Researcher: The target is a bacterial transcriptional regulator: MHDRSEAIHRLKIVEGHIRGIQKMLEEDAYCIDVIRQIQAVQSSLNKVSTLLLEQHLNSCVITAVQGEDPKERERVLKEISDVFEAATRV

The starting nanobody, numbered sequentially along its chain, is: QVQLVESGGGLVQPGGSLRLSCAASRSISDFFMVGWYRQAPGKERESVASHFSLGNIEYADSVKGRFTISRDNAKNTVYLQMNSLKPEDTAVYYCTTFDPPNQEVSWGQGTQVTVSS

The predicted pose of the binder on its target:
Amino acid sequence: MHDRSEAIHRLKIVEGHIRGIQKMLEEDAYCIDVIRQIQAVQSSLNKVSTLLLEQHLNSCVITAVQGEDPKERERVLKEISDVFEAATRV
Amino acid sequence: QVQLVESGGGLVQPGGSLRLSCAASRSISDFFMVGWYRQAPGKERESVASHFSLGNIEYADSVKGRFTISRDNAKNTVYLQMNSLKPEDTAVYYCTTFDPPNQEVSWGQGTQVTVSS
Repeated sequence: MHDRSEAIHRLKIVEGHIRGIQKMLEEDAYCIDVIRQIQAVQSSLNKVSTLLLEQHLNSCVITAVQGEDPKERERVLKEISDVFEAATRV
Repeated sequence: QVQLVESGGGLVQPGGSLRLSCAASRSISDFFMVGWYRQAPGKERESVASHFSLGNIEYADSVKGRFTISRDNAKNTVYLQMNSLKPEDTAVYYCTTFDPPNQEVSWGQGTQVTVSS
């Protein structure tokens, strides 16, 4: 299991900021200001996705480098390809 | 890069009060969140209080009514006023900030709070 504490922390921050956006809407804030805040949330969520992908890639590389089984090494390289494809679909 | 330095911790008897300060190395006025977390021995770090840039403030249930977060943007300082302290509040308290343009989470080094008779 990888340390997920930073990703969880960032998600808690985003959660609190979303509650602020909800209050902006309840108070009839100007729509462009709300949209800008939504965009900031989107950017922060993308960073969380990137952190999780980076952690997974690092684990895959370490496994491939430290492994003694050539077939396991090839399996890990396929996982790296799959992670890269997932990152580029978004 | 934001450097955060906490101060104001110490030893206090149950029922006492402490005020923690967190000095930031630059302006905090535009951060998504400034806040306080704590970590007791053998436990995971937990949120205590969060002050969001949009004005909402959130507290852990265990500290509601006893702790107050505030900030002074002119001094780049975040405060945690802790009243009616209990032994369960014993922990290292960390200041934290989130700077959305840089997507940077920053942590202070921590200040020890010990509540013991």

Modeller: Every structure and every effect on binding here is computed rather than measured.

Researcher: The first step mutates the binder from N to G at position 56. Is the prediction a stronger binder, a weaker binder, or no change?

Modeller: A weaker binder is predicted. N56, in CDR2, hydrogen-bonds to the backbone of target G16, whereas glycine makes no lasting contact. Binder F32 and L54 also lose some packing. The asparagine probably helps hold the loop against the target helix.

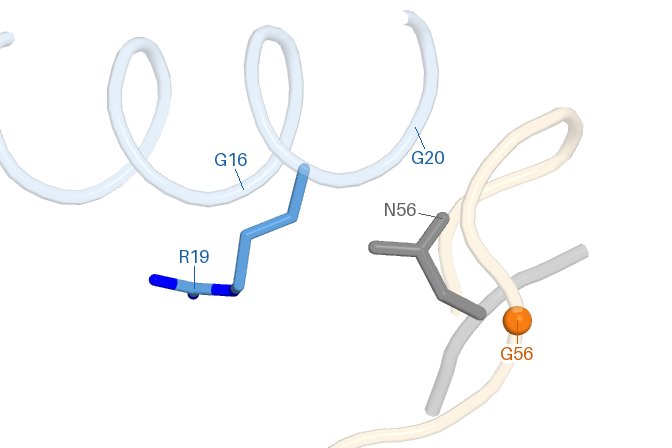
N to G at position 56 near target G16, R19 and G20, with the old side chain gray, the new one orange and target residues blue. Here and below, any dashes link polar atoms that lie close in one sampled model; the description keeps to bonds found in a majority of the models.

Researcher: With F to Y at position 52, does the variant bind less well than the parent sequence, our best so far?

Modeller: No, it is predicted to bind about as well, and F52 stays. Both rings at this CDR2 position rest on target I13 and G16. The added hydroxyl seems to fit but finds no hydrogen-bond partner on the target.

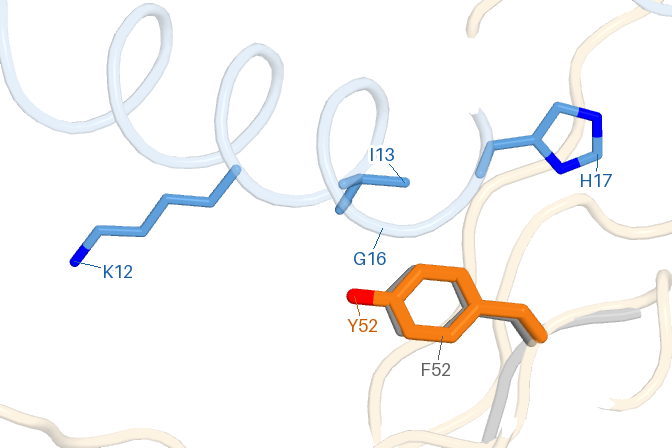
F to Y at position 52, with target K12, I13, G16 and H17.

Researcher: Is F to I at position 98 affinity-enhancing, affinity-reducing or neutral?

Modeller: Affinity-reducing, as modelled. F98, in CDR3, lies against target I13. Isoleucine keeps that contact and adds target R10, while binder F32 loses touch with I13. A broad ring may cover this hydrophobic spot better than a branched chain.

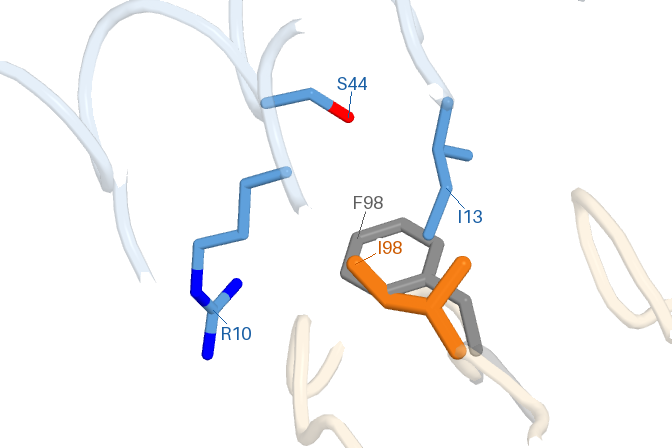
F to I at position 98, with target R10, I13 and S44.

Researcher: Does F to L at position 52 improve binding?

Modeller: No, predicted binding is far worse. The phenylalanine covers target I13 and G16, but the leucine variant cannot be placed reliably on the target, so its contacts are unknown. The flat ring may matter for seating the binder.

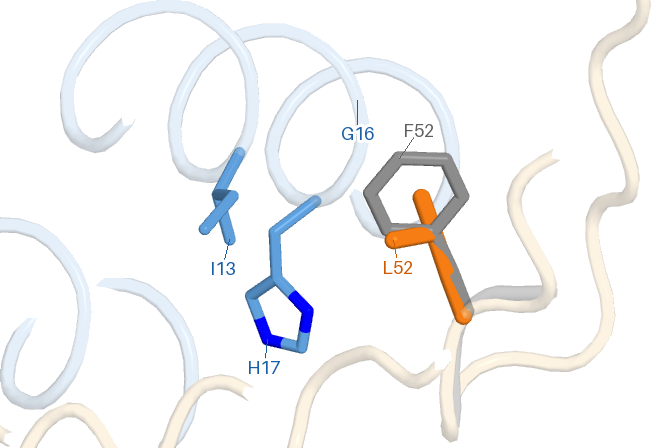
F to L at position 52, overlaid on the parent sequence's pose, with target I13, G16 and H17.

Researcher: Where does F to M at position 52 fall: stronger, weaker or unchanged?

Modeller: Weaker, by prediction. Methionine reaches target G16 but not I13, and binder F32 and L54 shed some contacts. Glycine leaves an open patch on a helix, and the three substitutions together suggest that an aromatic ring best spans that patch and the nearby isoleucine.

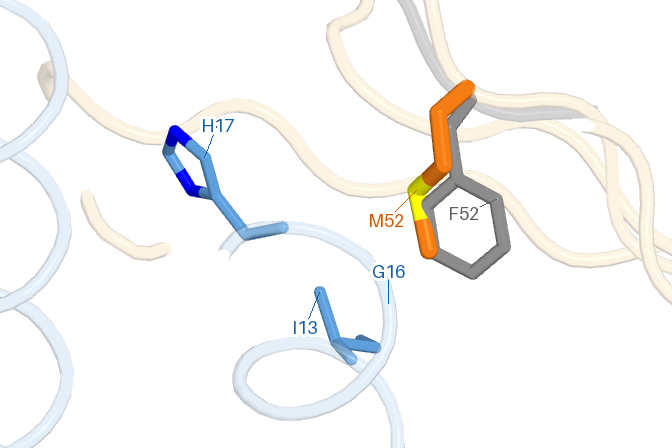
F to M at position 52, with target I13, G16 and H17.

Researcher: Does the variant with P to K at position 101 bind less well than the parent sequence?

Modeller: No, it is predicted to bind better, and it becomes the parent sequence. Neither residue at this CDR3 position touches the target consistently. Binder F32 even loses target I13 and A40, and binder L54 loses target H17, so the contacts don't explain the gain. Removing proline may let the loop settle differently.

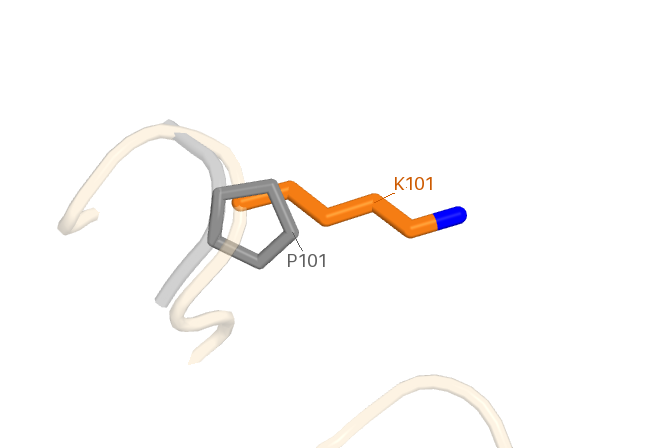
P to K at position 101, with no target residue close enough to draw.

Researcher: How would you classify the effect on affinity of L to R at position 54?

Modeller: Strongly affinity-reducing in the prediction. L54, in CDR2, nestles against target G20, M24 and Q37, and arginine retains only M24. A long, charged side chain seems poorly suited to this largely nonpolar patch.

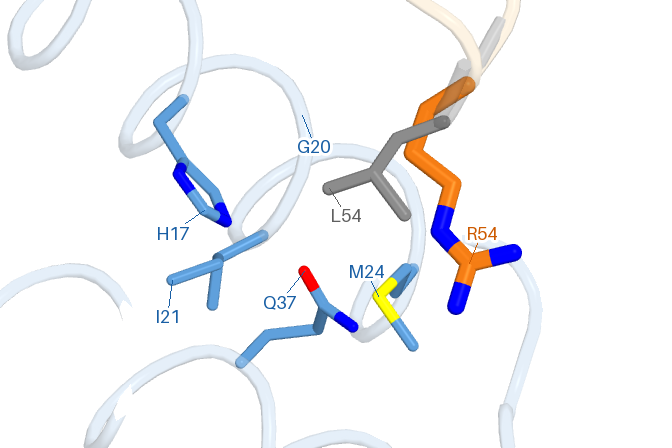
L to R at position 54, with target H17, G20, I21, M24 and Q37.

Researcher: Does F to I at position 98 improve binding now that K101 is present?

Modeller: No, it makes computed binding far worse. Either residue touches target I13, and binder F32 and L54 actually gain contacts, so the contacts don't account for the drop. Isoleucine loses in both backgrounds, which suggests that the ring itself matters.

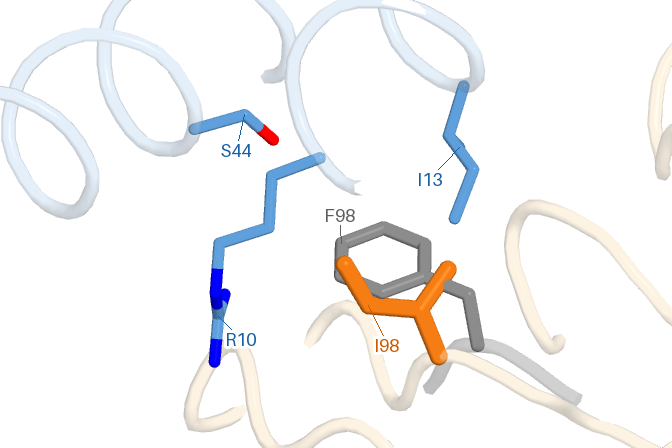
F to I at position 98 in the K101 background, with target R10, I13 and S44.

Researcher: Does L to W at position 54 give a stronger binder, a weaker one, or no change?

Modeller: A much weaker one is predicted. Tryptophan keeps target G20 but trades M24 and Q37 for G16 and H17, and binder N56 loses its hydrogen bond to the target backbone. The bulky ring probably cannot fit where leucine does and disturbs its neighbours.

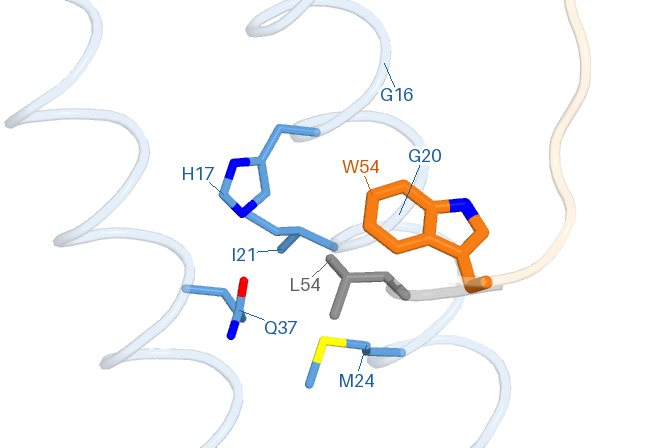
L to W at position 54, with target G16, H17, G20, I21, M24 and Q37.

Researcher: With Q to I at position 103, does the nanobody bind less well?

Modeller: Yes, far less well in the model. Q103, in CDR3, hydrogen-bonds to target S44 and lies against S44 and K47. Isoleucine keeps the backbone hydrogen bond to target R10 and touches S43 and K47, but its side chain cannot hydrogen-bond. These serines appear to want a polar partner.

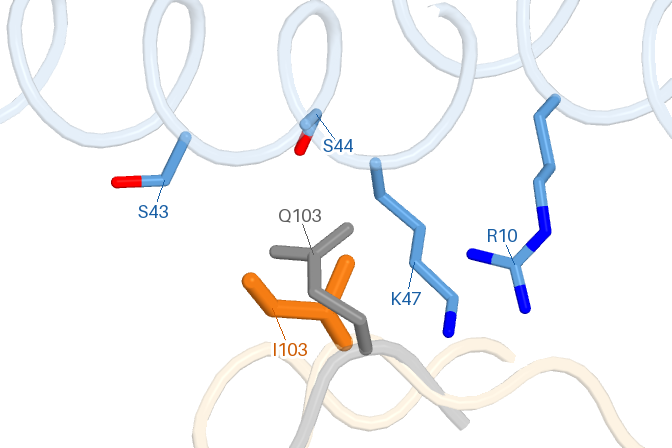
Q to I at position 103, with target R10, S43, S44 and K47.

Researcher: Is G to W at position 55 enhancing, reducing or neutral for affinity?

Modeller: It reduces predicted affinity. G55, in CDR2, only grazes target K23, and tryptophan does no more. The added bulk gains no real packing, though that alone doesn't explain the loss.

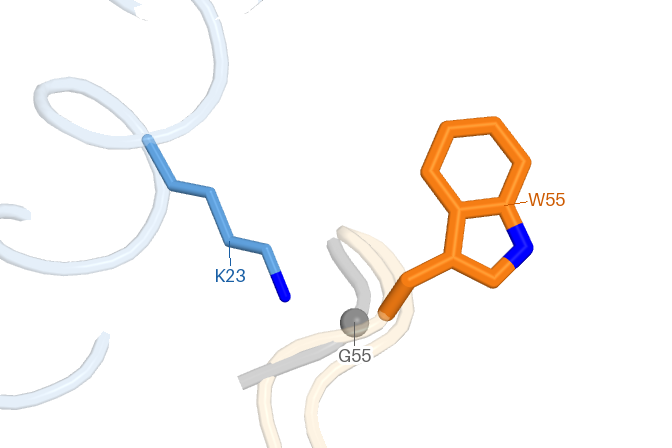
G to W at position 55, with target K23.

Researcher: Does G to L at position 55 improve binding?

Modeller: No, modelled binding is worse. Leucine, like glycine, merely brushes target K23. With both side chains losing, the loop may need a backbone shape that glycine adopts more easily.

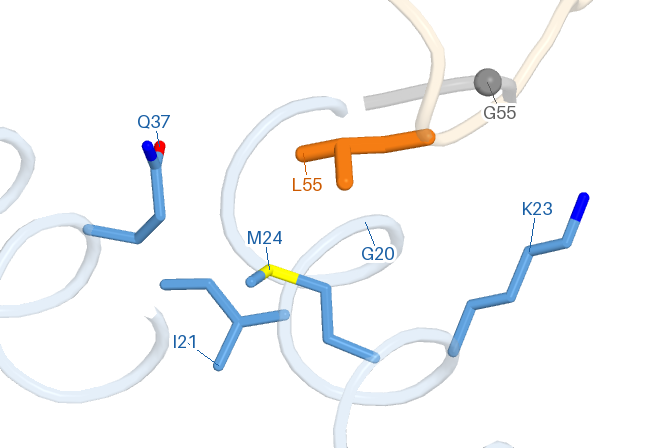
G to L at position 55, with target G20, I21, K23, M24 and Q37.

Researcher: Sort F to L at position 32: stronger, weaker or no change?

Modeller: Stronger, as predicted, so this mutation joins K101 in the parent sequence. Both residues at this CDR1 position lean on target H17, and the unchanged contacts leave the gain unexplained. The smaller leucine may simply fit more comfortably there.

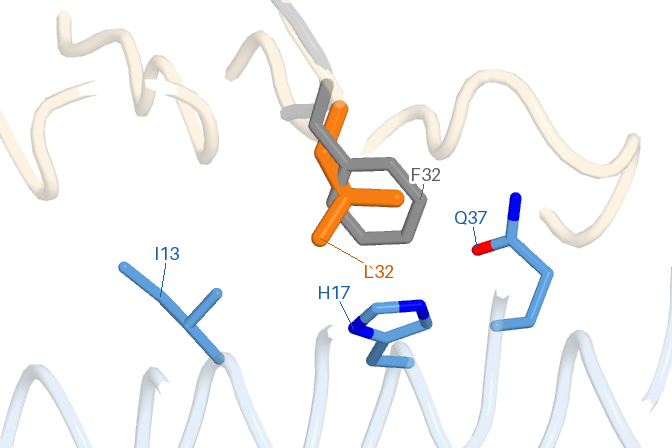
F to L at position 32, with target I13, H17 and Q37.

Researcher: Does the variant with V to D at position 105 bind less well than this parent sequence?

Modeller: Yes, it is expected to bind less well. V105, in CDR3, sits against target H9 and R10. Aspartate exchanges that packing for a salt bridge with R10, but also comes near the negatively charged target E6. Repulsion and lost packing probably outweigh the new ion pair.

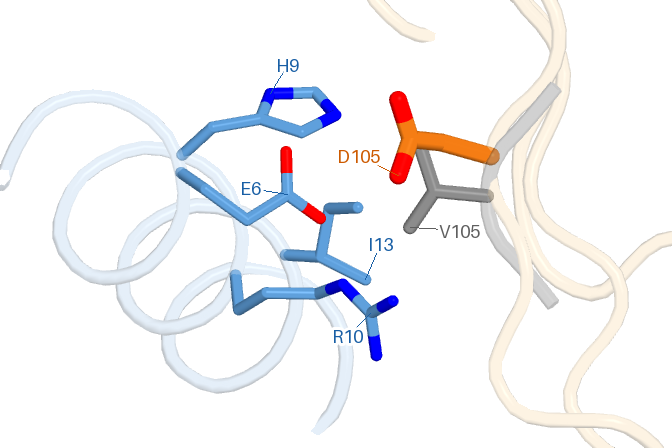
V to D at position 105, with target E6, H9, R10 and I13.

Researcher: How does M to V at position 33 classify for affinity?

Modeller: Neutral in the prediction, so M33 stays. Both side chains reach target I13 from CDR1, although binder F52 loses its own contact with I13 in the variant. A shorter hydrophobic residue seems adequate here.

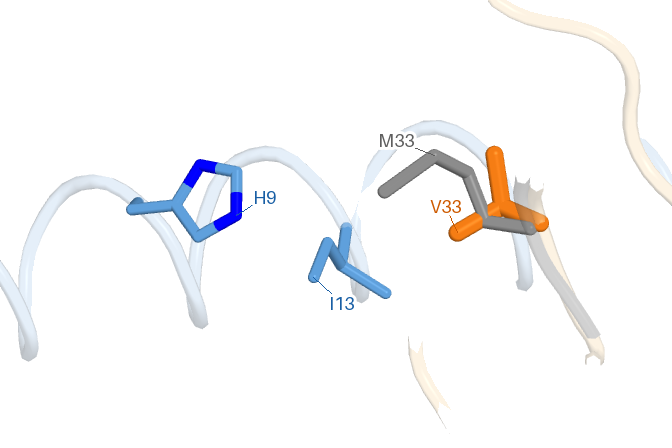
M to V at position 33, with target H9 and I13.

Researcher: Does Q to N at position 103 improve binding?

Modeller: No, it is computed to be roughly neutral, and Q103 stays. Asparagine keeps the backbone hydrogen bond to target R10 and the contact with K47, while hydrogen-bonding to target S43 instead of S44. Set beside the isoleucine step, this suggests that an amide reaching either serine will do.

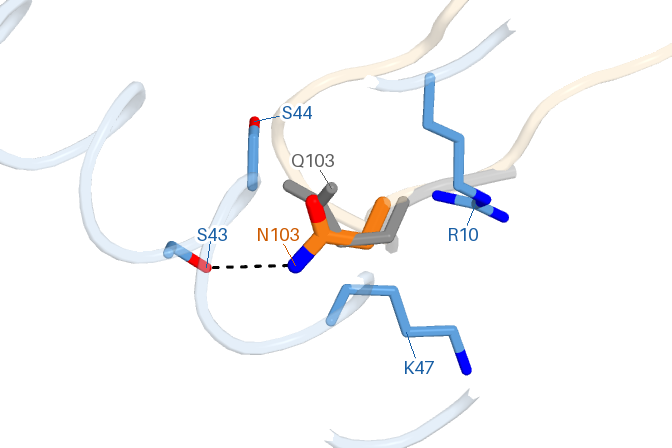
Q to N at position 103, with target R10, S43, S44 and K47.

Researcher: And F to Y at position 98: stronger, weaker or no change?

Modeller: No real change is predicted, so F98 stays. Tyrosine still covers target I13 and adds a hydrogen bond to target S44. However, binder Q103 lets go of S44 and rests against target S43, so one hydrogen bond probably just replaces another.

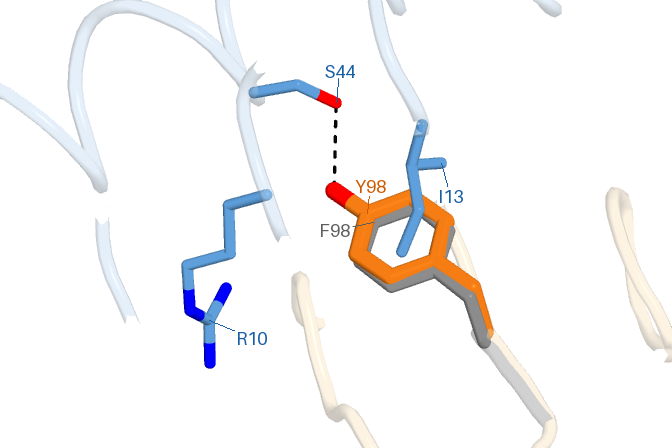
F to Y at position 98, with target R10, I13 and S44.

Researcher: Which design comes out best overall?

Modeller: The one carrying F to L at position 32 and P to K at position 101. It is predicted to bind far better than the start, with moderate confidence in the modelled interface. Its sequence is: QVQLVESGGGLVQPGGSLRLSCAASRSISDFLMVGWYRQAPGKERESVASHFSLGNIEYADSVKGRFTISRDNAKNTVYLQMNSLKPEDTAVYYCTTFDPKNQEVSWGQGTQVTVSS

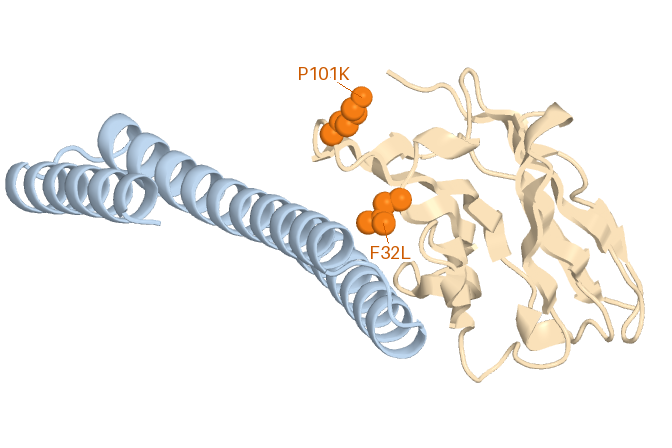
The whole final complex, with the target pale blue, the binder pale orange and the mutated side chains L32 and K101 as orange spheres.

Researcher: What does this target want from a binder?

Modeller: The predictions favor nonpolar cover for the helical surface around target I13, G16, G20 and M24. That means aromatic rings, F or Y, at binder positions 52 and 98, M or V at 33, and leucine at 54. They also favor glycine at 55, leucine at 32 and lysine over proline at 101, though direct contacts explain none of these three preferences.

Around that core, they favor asparagine at 56 to hydrogen-bond to the target G16 backbone, an amide at 103 for target S43 or S44, and valine at 105 against target H9 and R10. Binder Y37 and W107 also meet target H9, and binder E58 forms a salt bridge with target R19, but no mutation tests them.

The predictions argue against replacing the rings at 52 and 98 with aliphatic chains, putting arginine or tryptophan at 54, adding bulk at 55, removing the amide at 56 or 103, and placing a negative charge at 105 beside target E6.